Design review of an antibody Fv against BlaI

The binder covers a patch of the bacterial transcriptional regulator BlaI made up of a loop that follows a helix, the neighboring strands, and the loop beyond them. The patch mixes exposed hydrophobic side chains with charged and polar groups.

Target sequence: MTPVPRIRLGKLEMAVLEHLWSVRFADAKAVHSIIGTQRGITLNTIQSTLERLHDKGLLSRGKISHAYIYVPKLQREQLMGRIIEDVMTAFSDGKSQPMLSAFVDFAARVDERNLERLERLIAARREAQEPKP

Starting design: VH: QVKLVQSGAEVKKPGASVKVSCKASGYTITDFVTAWVRQAPGQGLEWIGEINLEQGTINYAQKFQGRATMTADTSTSTVYMELSSLRSEDTAVYYCARWSYSVVGLDVWGQGTTVTVSS VL: DIQMTQSPSSLSASVGDRVTITCQASQDVHKFLNWYQQKPGKAPKLLIYYADTLDSGVPSRFSGSGSGTDYTFTISSLQPEDIATYYCQQAGYKTLTFGGGTKVEIK

Predicted complex (target, then binder):
């Protein structure tokens, strides 16, 4: 049995989750009207996608009147942190430098300004941990 | 019983700041969202923003972004809203209210805090 | 932000009359539309949520309906204690938006 990353998301699952981060909550009809109709996806497929996200622990759900409503359990940044942790755990061999090098290279390929952003984040974290005079 | 009790009325000069408190009892503030809504004299309700302590998020209406600050002290079950750079048009009654996902609405309201901004 | 257009801004009716208030959203709010009652000098009180569901303890003479962008609040038989200002509120998006309110009076 190979280790499997704890969180695996398909294209539709990501699209649904991105929508839920942009609203307070949604029921299946609301998600379908925004995502599904333009893509030719049925209400039933949207409904099962919401249930899969709930089963993966990414959504909470409640019942109101005759419909389930869904709310994200994690914000975008929290999910990104969980995915990064899962990847680093799966490829950990006790050495962090190769993973850090790969991350920096990836960040620079996405947007060269990310190098400056990383420097600012590192500096801010170091400042927060230093005792004040 | 579930209750929200707000701090007392405030009189401020233009350019000052005001900080209104909202003490919750009968529930755990980290399980709900606390919203702030104001009402100028003779006017309607205006949502200022909210703090979600479970998710660690704060949302402000665009109009108040940069002027409103929301914080909480979970040890005293109290939520705060601070509004800076006050103007006369900020004169209003300020309400805190609990957002409940079970009714998807603001189901418990504080008594309101009158803030008057005058020279 | 979602604009909420509520009408009328005020109305006057007799005891026993049917009262209807409308609320139009600038975009689909998917039935995440609430109605609040505010009596003079008091905080608002939630009456109806999810367009048509009465909150606990709310009298059955109050009702709501609608979908999409168009919503209606009805008092089937106006009572003296219903003198208040009524607000719709969309709750489907991250920002919450109230309608302008409808002041209801007894003539």
């Amino acid at each position: 049995m190979t280790p499997v990353p704890r969180i695996r998301l398909g294209k539709l699952e990501m699209a649904v989750l991105e929508h839920l981060w942009s609203v307070r909550f949604a029921d299946a009809k609301a998600v379908h009207s925004i995502i599904g109709t333009q893509r030719g996806i049925t209400l039933n497929t949207i409904q099962s996608t919401l249930e899969r996200l709930h089963d993966k622990g990414l959504l909470s759900r409640g019942k109101i009147s005759h419909a389930y409503i869904y709310v994200p359990k994690l914000q975008r940044e929290q999910l990104m942190g969980r995915i990064i942790e899962d990847v680093m755990t799966a490829f950990s061999d006790g050495k962090s430098q190769p993973m850090l090098s790969a991350f920096v290279d990836f960040a620079a390929r996405v947007d060269e300004r990310n190098l400056e952003r990383l420097e600012r984040l590192i500096a801010a974290r170091r400042e927060a941990q230093e005792p004040k005079p | 019983q579930v209750k929200l009790v707000q701090s007392g009325a405030e009189v401020k000069k233009p350019g000052a700041s005001v900080k209104v408190s909202c003490k919750a009892s009968g529930y755990t503030i980290t399980d709900f969202v606390t919203a702030w809504v104001r009402q100028a004299p003779g006017q309607g309700l205006e949502w200022i923003g909210e703090i979600n302590l479970e998710q660690g998020t704060i949302n402000y209406a665009q109009k108040f972004q940069g002027r409103a600050t929301m914080t909480a002290d979970t040890s005293t079950s109290t939520v705060y809203m601070e509004l800076s750079s006050l103007r006369s048009e900020d004169t209003a009654v300020y309400y805190c209210a609990r957002w409940s996902y079970s009714v998807v609405g603001l189901d418990v309201w504080g008594q309101g805090t009158t803030v008057t901004v005058s020279s | 932000d979602i604009q909420m257009t509520q009408s009328p801004s005020s109305l006057s009716a007799s005891v026993g009359d049917r009262v209807t208030i409308t609320c139009q959203a600038s975009q689909d709010v998917h039935k995440f539309l609430n109605w609040y009652q505010q009596k003079p000098g008091k905080a608002p009180k939630l009456l109806i949520y999810y367009a048509d569901t009465l909150d606990s303890g709310v009298p059955s003479r109050f009702s709501g309906s609608g979908s999409g962008t168009d919503y209606t609040f009805t008092i089937s038989s106006l009572q003296p204690e219903d003198i208040a200002t009524y607000y719709c509120q969309q709750a489907g998006y991250k920002t919450l938006t109230f309608g302008g309110g409808t002041k209801v009076e007894i003539k």

All structures and outcomes here come from computational prediction, and none has been tested experimentally. Numbering is sequential along each chain. Binder residues are marked VH or VL, and unmarked residues belong to BlaI. Each mutant is built on and compared with the reference, the best design up to that point, beginning with the starting design.

Mutant 1. VH Q55T changes a CDR-H2 glutamine that hydrogen bonds to Q75, and VL L96E changes a CDR-L3 leucine that rests against R24. The calculation disfavors the pair, and the reference stays. The mutant has no reliable placement on the target, so its contacts cannot be read. Threonine may be too short to reach Q75, but either substitution could be responsible.

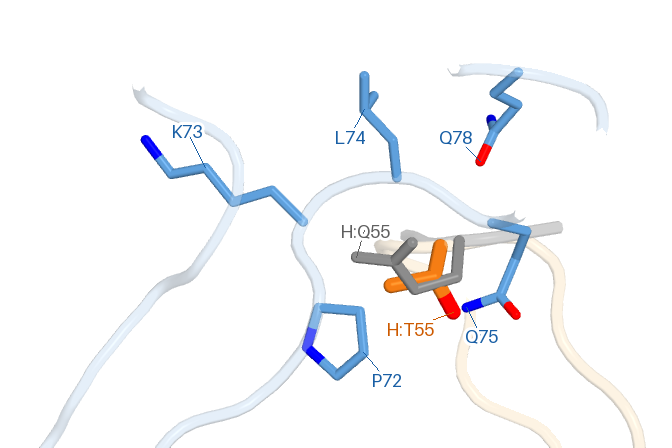
VH Q55T near K73, Q75 and Q78, with the old side chain in gray, the new one in orange and target residues in blue. Dashes in these pictures mark polar contacts in a single prediction; a bond that most other predictions lack is treated as absent in the text.

Mutant 2. VH E50K replaces the CDR-H2 glutamate that forms a salt bridge with R24. VL G92Y replaces a CDR-L3 glycine that only grazes V23, R24 and F25. Computed binding goes down, and the model cannot settle on a binding mode. Lysine would put a positive charge beside an arginine, a plausible cause, although the tyrosine may also fit poorly.

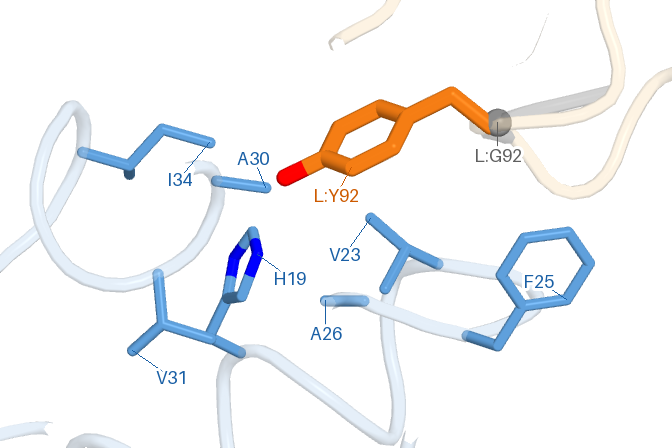
VL G92Y overlaid on the reference pose, near V23, F25, A26 and A30.

Mutant 3. VL F32I alters a CDR-L1 ring that lies against F25, A26, D27 and I69, while VL T53F alters a CDR-L2 residue at the fringe of S65. This combination is disfavored, again without a dependable structure. A branched isoleucine probably cannot cover the same surface as a flat ring, though the added bulk at VL 53 is another possible cause.

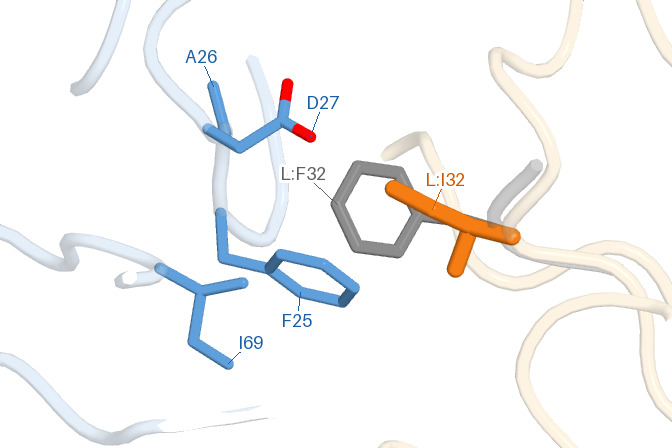
VL F32I with F25, A26, D27 and I69.

Mutant 4. VH E50L changes the salt-bridge partner of R24, and VH Y101K changes a CDR-H3 tyrosine that contacts F25 and V71. The result is lower computed binding and an uncertain placement. Leucine cannot pair with the arginine's charge, and lysine brings a charge to a hydrophobic spot, so both may contribute.

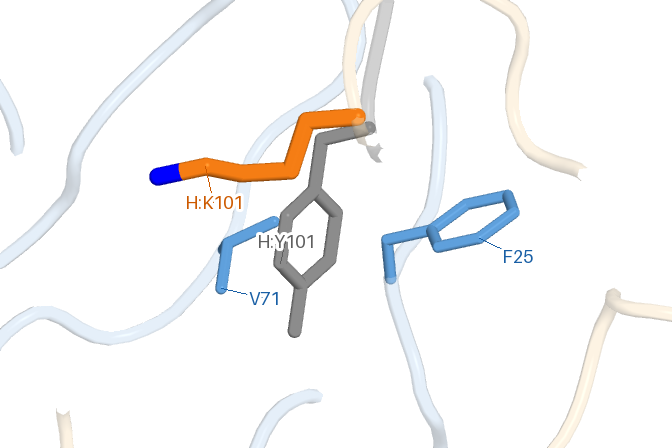
VH Y101K overlaid on the reference pose, beside F25 and V71.

Mutant 5. VH Q55H and VL G92H put histidines in place of the glutamine bonded to Q75 and the glycine skirting V23, R24 and F25. The calculation favors this mutant, and it becomes the reference. VH H55 keeps the hydrogen bond to Q75 and adds one to the K73 backbone. VL H92 lies against V23 and A26, hydrogen bonds to the F25 backbone, and makes a main-chain hydrogen bond with R24. VL F32 loses touch with D27. Histidine's compact ring can both fill space and hydrogen bond, which seems to suit these exposed backbone groups, but the gain belongs to the pair.

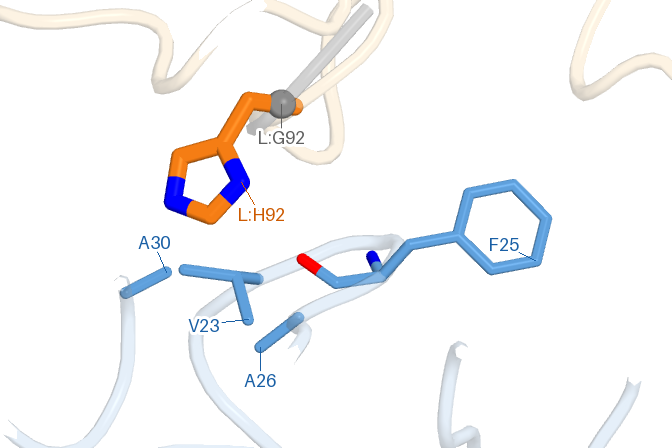
VL G92H with V23, F25, A26 and A30.

Mutant 6. VH E50Q and VL L96E change two neighbors of R24, its salt-bridge partner and the leucine against it. Computed binding falls, and no trustworthy complex emerges. Moving the negative charge from VH to VL apparently does not preserve the site. Every substitution tried at VH 50 removes the acid and accompanies a loss, which suggests that the glutamate matters, although none is tested alone.

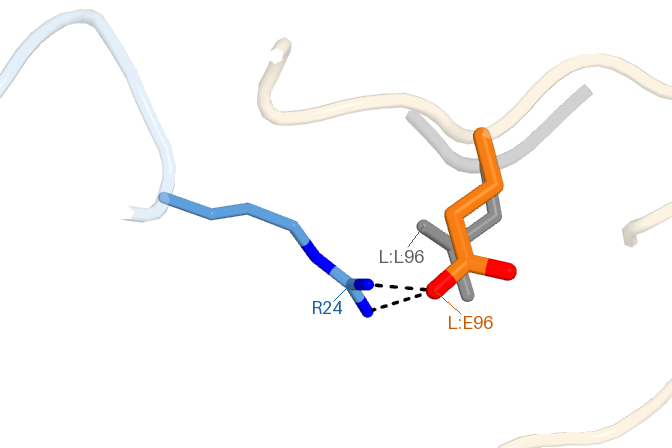
VL L96E beside R24.

Mutant 7. VL L96D, on its own, replaces the leucine against R24 with a short acidic side chain. Computed binding goes up by a large margin, and this mutant is the new reference. The aspartate has no consistent target contact in this model. Elsewhere, VL F32 regains D27, VL Y50 reaches A67, and VL A91 meets F25. Later models of designs carrying VL D96 show a salt bridge with R24, so charge attraction may help, but the contacts here do not explain the size of the gain. Glutamate at this position appears only alongside other substitutions, so the two acids cannot be compared directly.

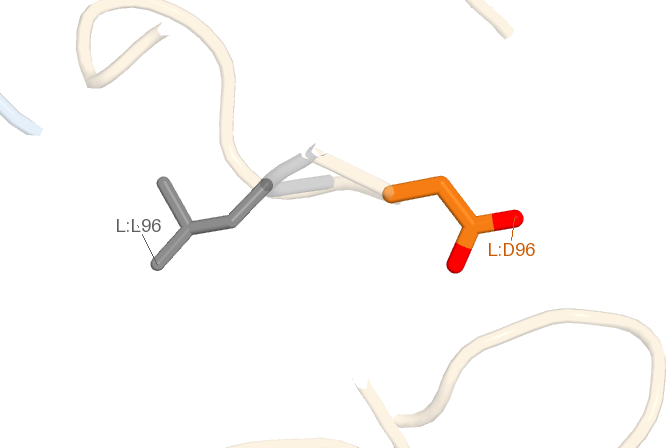
VL L96D with the previous binder overlaid on the new pose and no target residue close enough to be drawn.

Mutant 8. VH W99L and VH Y101N shrink two CDR-H3 aromatics, the tryptophan against R24 and F25 and the tyrosine that now contacts only F25. The pair is favored by the calculation and is carried forward. VH L99 still touches R24 and F25, and VH N101 still touches F25. With the partners unchanged, the contacts offer little explanation. Smaller side chains may fit more easily around F25, but neither substitution can be credited alone.

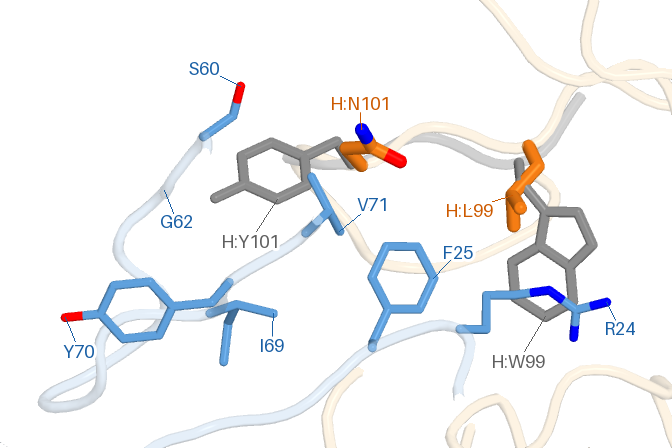
VH Y101N and VH W99L with R24, F25, I69 and V71.

Mutant 9. VH L99F changes the leucine against R24 and F25, and VL T53S changes a threonine that now rests on I64. Computed binding goes down, so the reference is kept. VH F99 has the same partners as leucine, while VL S53 only brushes I64 and S65. The VL F32 contact with D27 and the VL Y93 backbone hydrogen bond to R24 both disappear. The ring may crowd the site, or the loss of threonine's methyl group may loosen the fit at I64.

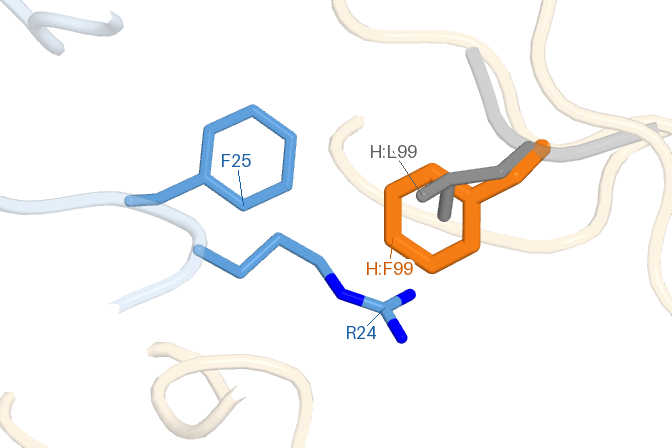
VH L99F with R24 and F25.

Mutant 10. VL K94P replaces a CDR-L3 lysine that hydrogen bonds to the W21 backbone, lies along S22, V23 and R24, and bonds to R24 through its own backbone. VL D96I replaces the aspartate, here in a salt bridge with R24. Computed binding is essentially unchanged, and the reference stands. VL P94 keeps the V23 contact and the backbone bond to R24, and VL I96 leans on R24. The W21 bond, that salt bridge and the VL Y93 backbone bond are gone. These interactions appear dispensable in this setting, unless the substitutions offset each other.

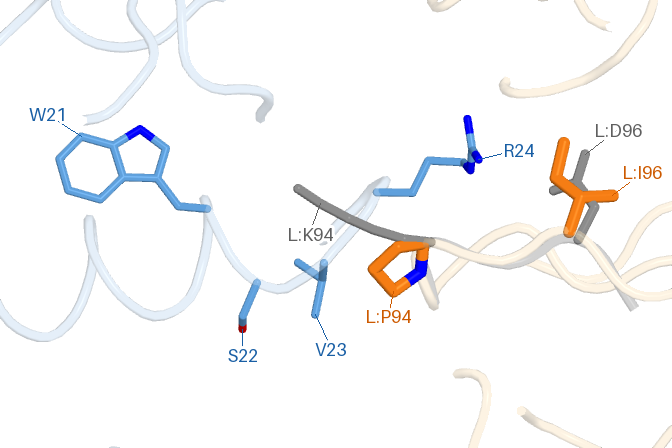
VL K94P and VL D96I with W21, S22, V23 and R24.

Mutant 11. VH L99F again changes the leucine against R24 and F25. It comes with VL H92G, which removes the ring that touches V23 and A26 and bonds to the F25 backbone. The calculation strongly disfavors this mutant. VH F99 keeps both partners, but VL G92 retains only the main-chain bond with R24, and VL F32 loses D27. Mutant 9 shares VH L99F and suffers less, which points to the missing histidine as the likely source of the extra loss.

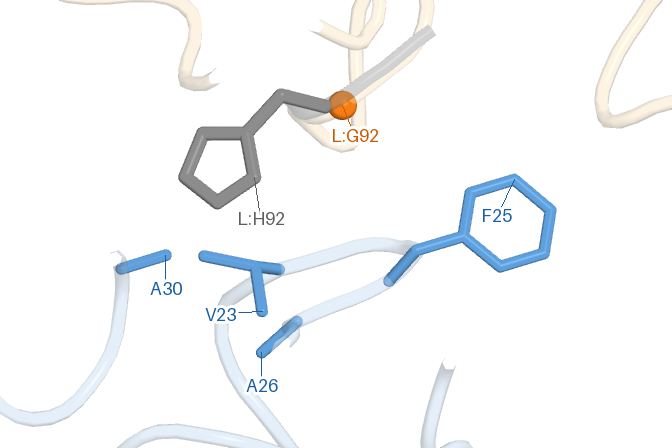
VL H92G with V23, F25, A26 and A30.

Mutant 12. VH S102R and VH V104H change a CDR-H3 serine at the edge of I64 and a valine against F25 and I64. Computed binding drops. VH R102 remains peripheral, and VH H104 adds I69 to the valine's partners. However, VL F32 loses D27, VL Y50 loses A67, and VL Y93 loses its backbone bond to R24. Larger, polar side chains at this hydrophobic patch may shift the neighboring VL loops.

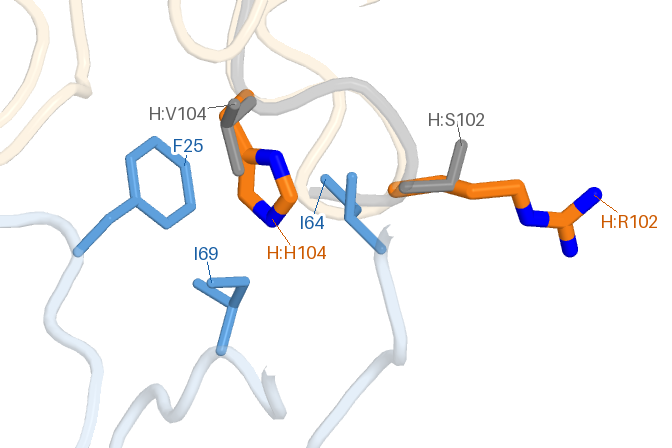
VH V104H and VH S102R with F25, I64 and I69.

Mutant 13. VL F32Y adds a hydroxyl to the ring against F25, A26, D27 and I69, and VL A91N enlarges an alanine that touches F25. Computed binding falls sharply. VL Y32 gains a hydrogen bond to the D27 backbone and keeps its other partners, and VL N91 still meets F25. Yet VH N101 loses F25 and VL Y50 loses A67. Extra bulk and polarity around F25 probably cost more than the new bond returns, though the two effects cannot be separated.

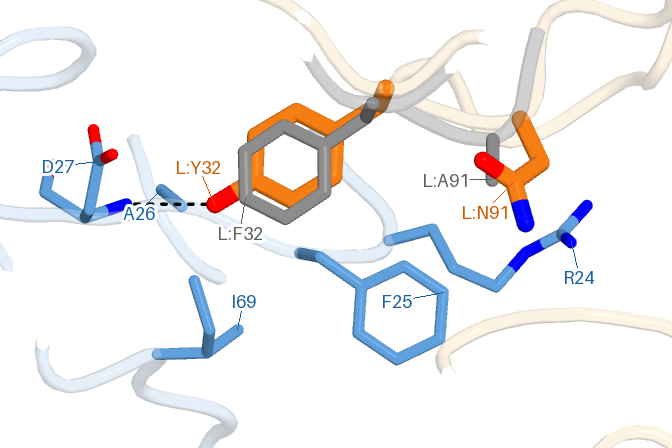
VL F32Y and VL A91N with R24, F25, A26, D27 and I69.

Mutant 14. VL K94L and VL D96I replace the lysine running along W21 to R24 and the aspartate paired with R24. The calculation has no clear preference, so the reference is retained. VL L94 keeps the contacts with S22, V23 and R24 and the backbone bond to R24, but not the bond to W21. VL I96 touches R24, and VL Y93 again loses its backbone bond. As in mutant 10, the main chain at VL 94 seems to matter more than its charge.

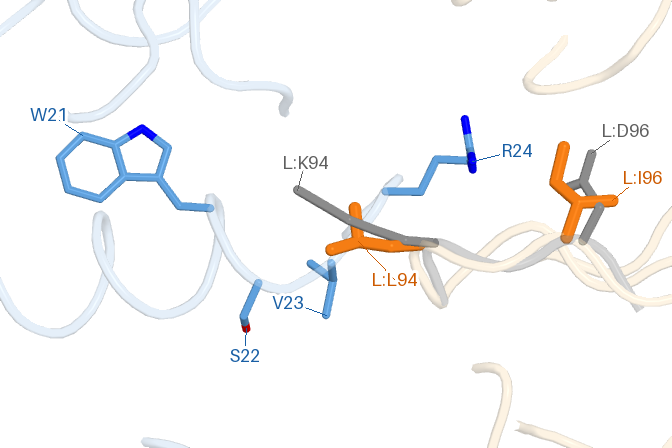
VL K94L and VL D96I with W21, S22, V23 and R24.

The best design is mutant 8, which carries VH Q55H, W99L and Y101N with VL G92H and L96D. Its computed binding is far above that of the starting design, and its interface is modelled with confidence.

Final design: VH: QVKLVQSGAEVKKPGASVKVSCKASGYTITDFVTAWVRQAPGQGLEWIGEINLEHGTINYAQKFQGRATMTADTSTSTVYMELSSLRSEDTAVYYCARLSNSVVGLDVWGQGTTVTVSS VL: DIQMTQSPSSLSASVGDRVTITCQASQDVHKFLNWYQQKPGKAPKLLIYYADTLDSGVPSRFSGSGSGTDYTFTISSLQPEDIATYYCQQAHYKTDTFGGGTKVEIK

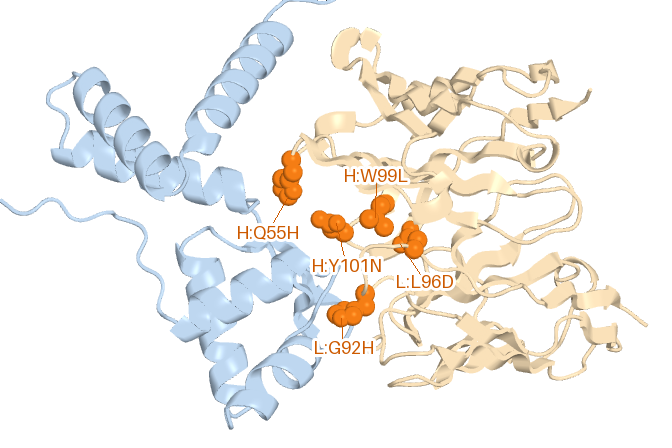
The final complex, with the target in pale blue, the binder in pale orange and side chains that differ from the start as orange spheres.

On this target, the predictions favor an interface centered on R24 and F25. At R24 they favor keeping the acid at VH 50 and the CDR-L3 backbone hydrogen bonds. Aspartate is much preferred to leucine at VL 96, although isoleucine does about as well when VL 94 is proline or leucine. Around F25 they favor phenylalanine at VL 32 and modest side chains elsewhere: VH L99, VH N101, VH V104 and VL A91. They also favor histidine at VL 92, against V23 to A26, and at VH 55, against K73 and Q75. VL Y49, Y50 and T53 cover I64 in the best design, with VL Y50 also bonding to D27.

The changes to avoid, all inferred from paired substitutions, are removing the VH 50 acid, returning VL 92 to glycine, replacing VL F32, and adding bulk around F25 and I64. A new hydrogen bond or contact does not ensure better computed binding when neighboring contacts are lost.